The target is UPF0231 protein VC_0605.

Target sequence: MEFEFIKNTLLGEYAVRCNMEHQIVGRWLQEEIGQDLAKLKHVLTLIDKAEQSPAQEFLWTGREISLLVQGDEITVQENALAYESEHELETDFALYDSESIAACGREDFVALLTQWQSFIQNQGRF

Starting nanobody, numbered sequentially along the chain: QVQLVESGGGLVQAGGSLRLSCAASGFDDSLDFMGWYRQAPGKEREFVAAIALKVPRTYYADSVKGRFTISRDNAKNTVYLQMNSLKPEDTAVYYCAVGSGVLPRDSEDYDYWGQGTQVTVSS

Backbone model:
């Protein structure tokens, strides 16, 4: 997973860009966490607990994008897509829809979050 | 203001069934889970089941998997616990809860609790 952090000085906003396969991960980080470091710390704690209990499923629900964490895998998914899968099955959806769902490994996701934390704490400076 | 009212508890013989209901009012967009917890005399409150409000996910304690089913009706303000194949060990006060946390199995992530309904399973 490749990512870039951007500070928009005109709007005072922070943005995240991820590679094509992980676009929703960047959107989740930007829109569901943003600059709320307390939320970011809670997610890191959840990921650590999931590693310690690999058979157990952990769920972090955002307003529009949620995390499913089990073992070393994090799935980032739009809430609307999860409901659609329950009520109206669509088997080929994931092939072209990295904007709606993505999976990544624990190490890559933790690296993203810890580097985001450093970026925000340094006011967008590396 | 969130309020929770449990109903459907009672006395039942082992092997029997009960259906608990939790009617909720004052729901808003900040709530993430509804769940059932139980507490037997002299024991700590324990997780039974939970249902996510924003995604179609359900969670069960290992002791109830395959026997209990949590569900939510179309009105989205009532959660049910269907309890089948009941055992004397299921005897407890059952509490409905709702919260905005990240861990559906952790009682500390639940902000509002009902008064409880007694379930007694006789042998």
């Amino acid at each position: 997973m490749e990512f870039e952090f951007i500070k928009n000085t005109l709007l005072g906003e922070y943005a995240v860009r991820c590679n094509m396969e992980h676009q929703i991960v960047g959107r989740w980080l930007q829109e569901e966490i943003g600059q709320d470091l307390a939320k970011l710390k809670h997610v890191l704690t959840l990921i650590d607990k999931a590693e310690q209990s690999p058979a157990q499923e952990f769920l972090w629900t955002g307003r529009e994008i949620s995390l499913l964490v089990q073992g070393d895998e994090i799935t980032v998914q739009e809430n609307a897509l999860a409901y659609e899968s329950e009520h109206e099955l669509e088997t080929d959806f994931a092939l072209y829809d990295s904007e709606s769902i993505a999976a990544c490994g624990r190490e890559d996701f933790v690296a993203l979050l810890t580097q985001w934390q450093s970026f925000i704490q340094n006011q967008g400076r590396f | 203001q969130v309020q929770l009212v449990e109903s459907g508890g009672g006395l039942v013989q082992a092997g029997g069934s009960l259906r608990l209901s939790c009617a909720a009012s004052g729901f808003d967009d900040s709530l993430d889970f509804m769940g059932w917890y139980r507490q037997a005399p002299g024991k700590e409150r324990e997780f039974v089941a939970a249902i996510a409000l924003k995604v179609p996910r359900t969670y069960y304690a290992d002791s109830v998997k395959g026997r209990f089913t949590i569900s939510r009706d179309n009105a989205k303000n009532t959660v049910y616990l269907q309890m089948n194949s009941l055992k004397p060990e299921d005897t407890a006060v059952y509490y409905c809860a709702v919260g905005s946390g990240v861990l559906p199995r952790d009682s500390e992530d639940y902000d509002y609790w009902g008064q409880g309904t007694q379930v007694t399973v006789s042998s």

None of these binders has been made or assayed, so every structure and effect on binding is a prediction.

## Mutant 1: D32H

The starting design is the first template. Its D32, in CDR1, hydrogen-bonds to target T61. What does D32H do?

Result: It ranks worse, and no reliable binding pose emerges. The histidine ring may fit poorly beside T61.

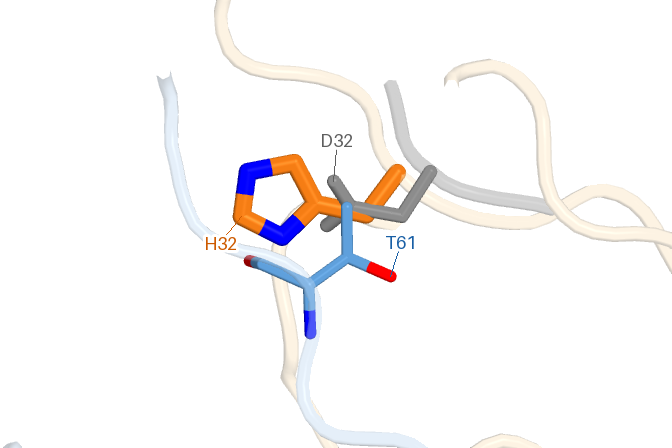
D32H near target T61, with the old side chain gray, the new one orange and target residues blue. These views use one predicted model apiece and draw its polar contacts as dashes; the discussion ignores those that don't recur across predictions.

## Mutant 2: V102L

Binder V102, in CDR3, rests against target L46 and W60. How does V102L compare?

Result: The edit is predicted to be harmless, but the template stays. Leucine touches target T45 and L46 but not W60, and binder Y59 loses its packing against target E57. One greasy side chain seems to substitute for another without net gain.

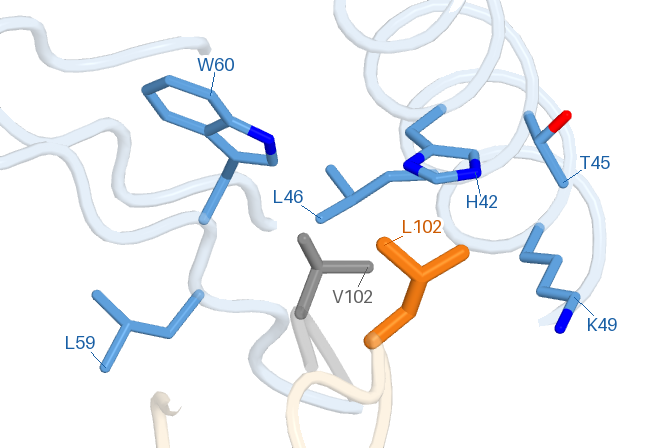
V102L among target H42, T45, L46, K49, L59 and W60.

## Mutant 3: D32W

What happens when D32W puts tryptophan in place of the binder aspartate that hydrogen-bonds to target T61?

Result: It ranks far worse and cannot be placed with confidence. Tryptophan is larger than histidine and fares worse, suggesting limited room.

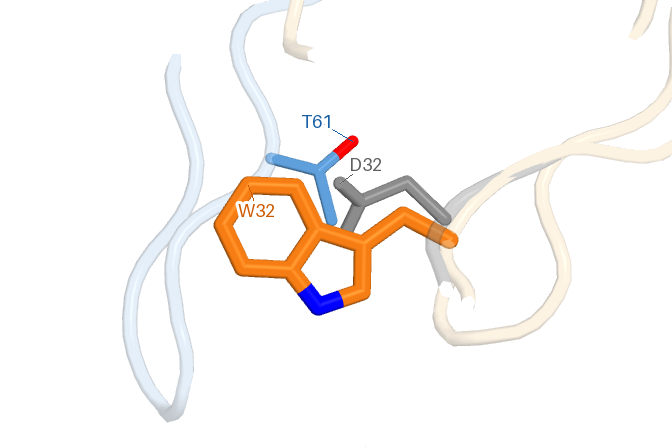
D32W beside target T61.

## Mutant 4: A52L

Binder A52, in CDR2, only grazes target L59. What is the effect of A52L?

Result: This edit is expected to hurt. The pose becomes uncertain, perhaps because leucine crowds a space that suits alanine.

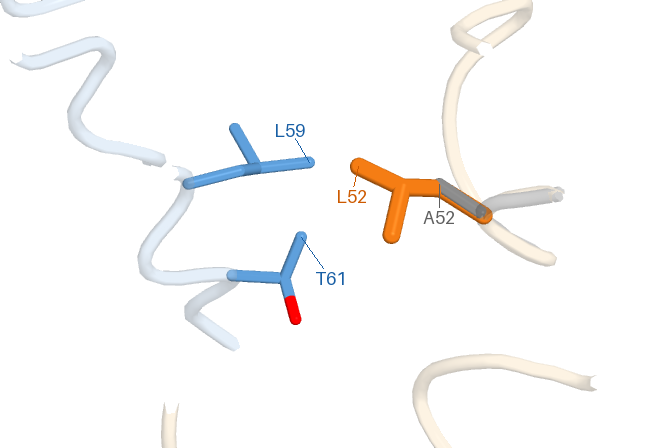
A52L, laid onto the template's pose, near target L59 and T61.

## Mutant 5: V55G

In CDR2, binder V55 lies against target L59, N79 and A82. How does V55G fare?

Result: It is predicted to be very harmful, leaving no dependable pose. Glycine removes the nonpolar side chain and probably loosens the loop too.

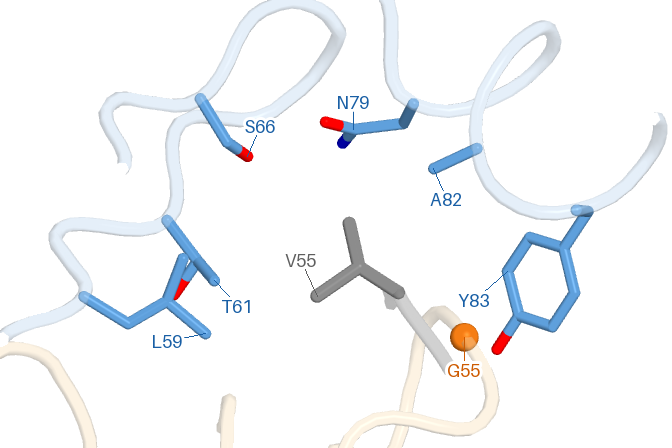
V55G, laid onto the template's pose, with target L59, T61, S66, N79, A82 and Y83.

## Mutant 6: K54I

Binder K54, also in CDR2, brushes target G62, N79 and Y83. Does K54I change the ranking?

Result: The mutant ranks worse, with no trustworthy pose. Such light contacts explain little, though branched isoleucine may suit the loop less than slender lysine.

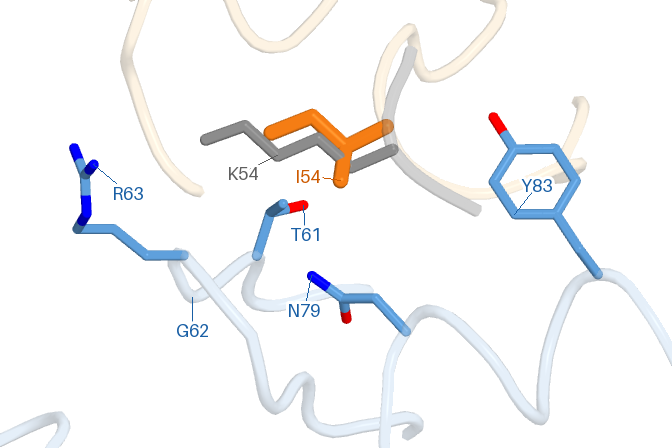
K54I near target T61, G62, R63, N79 and Y83.

## Mutant 7: L53Q/Y59H

In CDR2, binder L53 skims target Y83, while binder Y59 packs against target E57 and hydrogen-bonds to it. What follows from L53Q/Y59H?

Result: The pair is expected to hurt badly, and the pose is unresolved. Shorter histidine may miss E57, but either edit could be responsible.

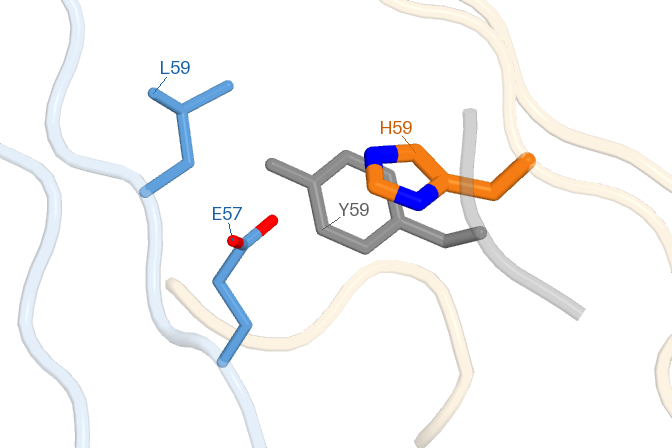
The Y59H edit beside target E57 and L59.

## Mutant 8: L103N/R105Q

In CDR3, binder L103 leans on target F58, and binder R105 hardly reaches target Q56. Where does L103N/R105Q rank?

Result: It ranks better and becomes the template. N103 keeps the F58 contact and adds a hydrogen bond to target Q56, while Q105 has no lasting target contact. Elsewhere, binder D32 loses its hydrogen bond to target T61, binder F33 leaves target L59, and binder V102 leaves target W60. The new bond plausibly explains the gain, although neither edit is tried alone.

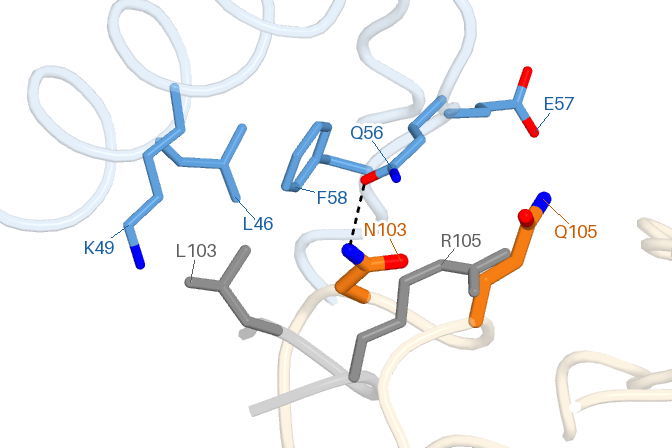
L103N/R105Q with target L46, K49, Q56, E57 and F58.

## Mutant 9: K54N

In the new template, binder K54 sits against target T61, and its backbone hydrogen-bonds to the backbone of target A80. What does K54N do?

Result: It ranks far worse and yields no convincing pose. Asparagine could make the same backbone bond, so lysine's length or charge probably matters.

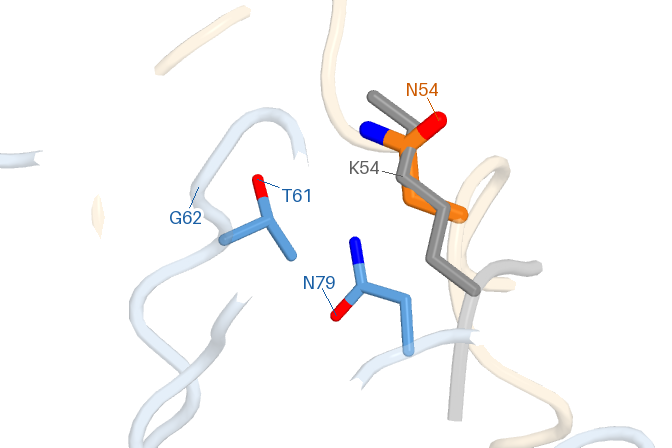
K54N near target T61, G62 and N79.

## Mutant 10: V55L/V102L

Binder V55 now lightly touches target L59, S66, L68 and Q77 through A80. Binder V102 contacts target L46 and shares a backbone hydrogen bond with target L59. How does V55L/V102L compare?

Result: The pair is predicted to be harmless, and the template is unchanged. L55 settles against target L59, while L102 keeps valine's contacts and adds target H42. Both sites appear to accept a slightly larger nonpolar group without rewarding it.

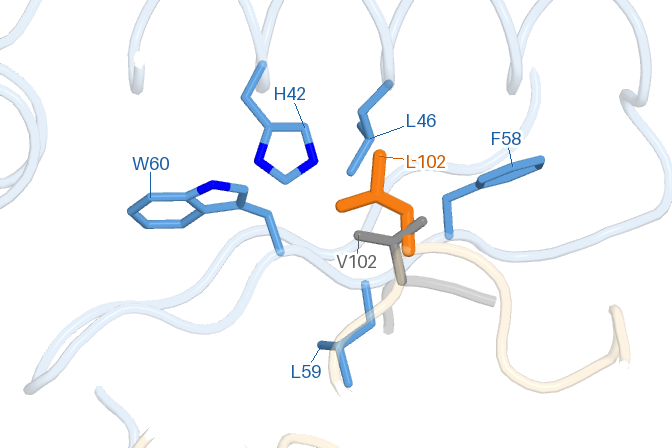
The V102L edit among target H42, L46, F58, L59 and W60.

## Mutant 11: K54V/R57N

Binder K54 contacts target T61 and A80. Nearby in CDR2, binder R57 forms a salt bridge with target E57 and lies against target L68. What comes of K54V/R57N?

Result: These edits are predicted to be very harmful, and no clear pose is found. Neutral asparagine cannot form the salt bridge, but replacing K54 is costly even alone, so the blame cannot be divided.

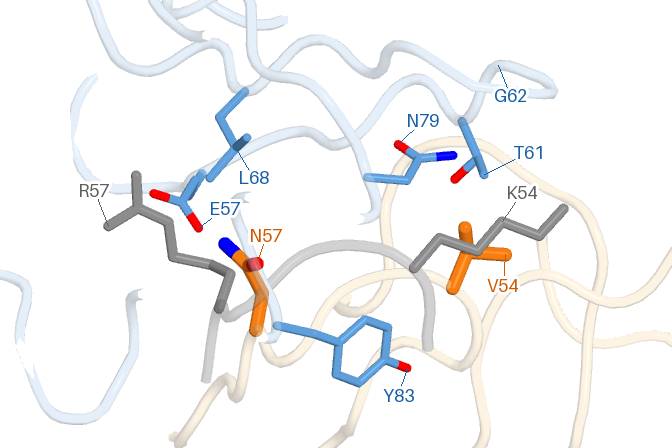
K54V/R57N with target E57, T61, G62, L68, N79 and Y83.

## Mutant 12: Y59F/G101N

Binder Y59 hydrogen-bonds to and rests on target E57, and binder G101, in CDR3, just brushes target L59. How does Y59F/G101N fare?

Result: It ranks worse. Binder F59 packs against target E57 and L59 but lacks the hydroxyl for the hydrogen bond, and N101 meets target W60. Binder D32 regains its bond to target T61, and binder F33 and R57 touch target L59. However, V102 loses both its contact with target L46 and its backbone bond. The losses seem to outweigh the gains, and either edit may contribute.

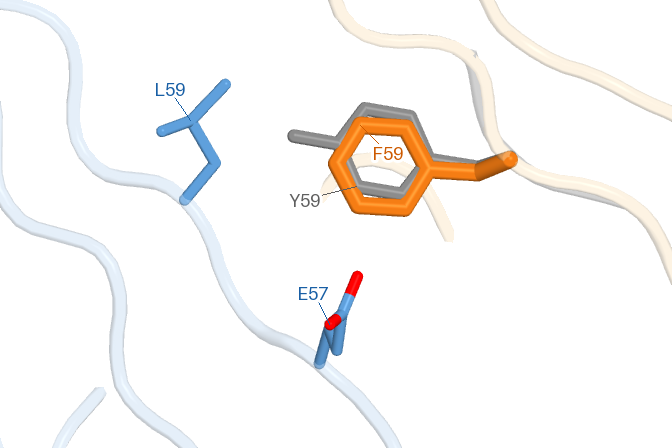
The Y59F edit near target E57 and L59, with the template laid onto the mutant's pose.

## Mutant 13: R57Y/N103F

Binder R57 pairs with the charge of target E57 and touches target L68. Binder N103 hydrogen-bonds to target Q56 and rests on F58. What is expected of R57Y/N103F?

Result: It is expected to hurt severely, with no credible pose. These aromatic side chains can reproduce neither the salt bridge nor the Q56 bond, and either loss could matter.

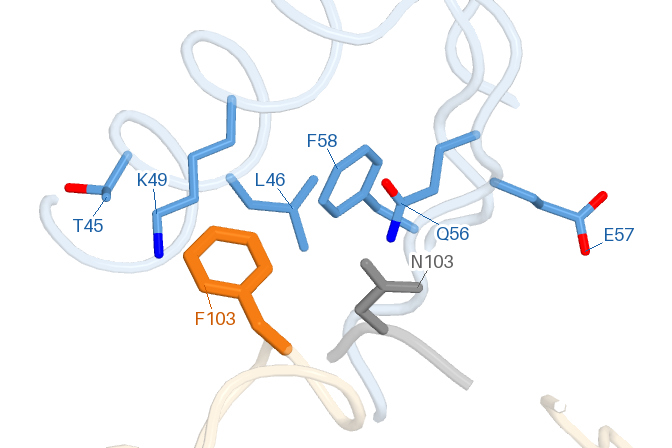
The N103F edit among target T45, L46, K49, Q56, E57 and F58.

## Mutant 14: Y59F/N103H

Binder Y59 and N103 hydrogen-bond to target E57 and Q56, respectively. Where does Y59F/N103H land?

Result: The mutant ranks worse, and its placement is uncertain. Phenylalanine gives up one bond, and histidine may have the wrong geometry for the other. Their separate effects are unknown.

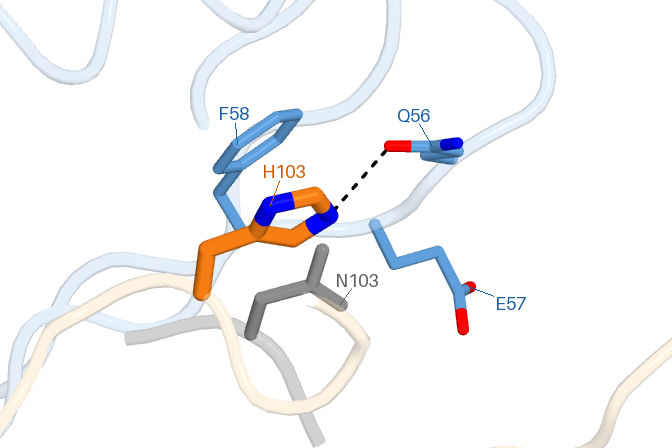
The N103H edit beside target Q56, E57 and F58.

## Mutant 15: D32P

In the current template, binder D32 touches target T61 without a hydrogen bond. What does D32P do?

Result: It ranks far better and becomes the template. Proline keeps the T61 contact, binder V55 now packs against target Q77, and binder V102 gains target F58. Unlike histidine and tryptophan, proline is compact and restricts the backbone, so it may hold CDR1 in a favorable shape without crowding.

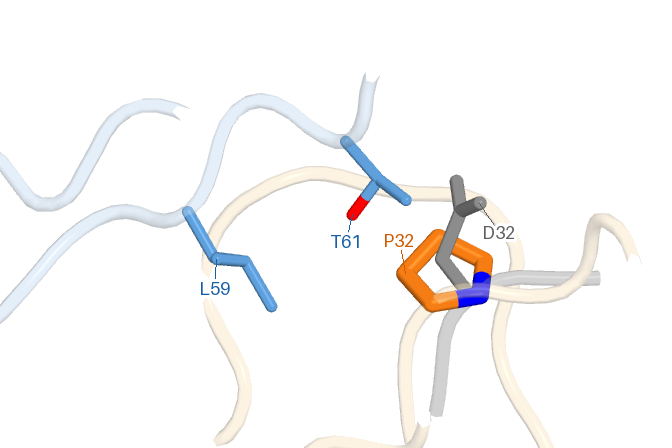
D32P near target L59 and T61.

## What the predictions favor

The best design carries D32P/L103N/R105Q. It ranks far better than the start, and its predicted interface is moderately confident.

Final sequence: QVQLVESGGGLVQAGGSLRLSCAASGFDDSLPFMGWYRQAPGKEREFVAAIALKVPRTYYADSVKGRFTISRDNAKNTVYLQMNSLKPEDTAVYYCAVGSGVNPQDSEDYDYWGQGTQVTVSS

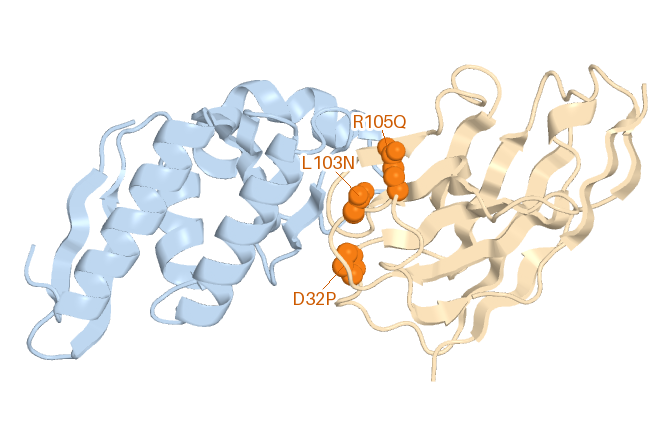
The final complex, with the target pale blue, the binder pale orange and side chains that differ from the start as orange spheres.

The modelled interface centers on the target's stretch from Q56 to T61. At its polar end, the predictions favor a small amide at binder 103, bonding to Q56 while resting on F58. Target E57 is met by a positive charge from binder R57 and a hydroxyl from binder Y59. Support for these three choices comes from paired edits.

Beside target T61, the predictions favor compact, rigid proline at binder 32 and long lysine at 54, whose backbone also bonds to target A80. Medium-sized nonpolar side chains suit binder 55, against target Q77, and binder 102, against target L46 and F58 with a backbone bond to L59. Leucine at these two positions offers no predicted advantage over valine.

The predictions argue against bulky aromatics at binder 32, leucine at 52, glycine at 55, replacing K54, and combinations that strip away the polar contacts with target Q56 and E57.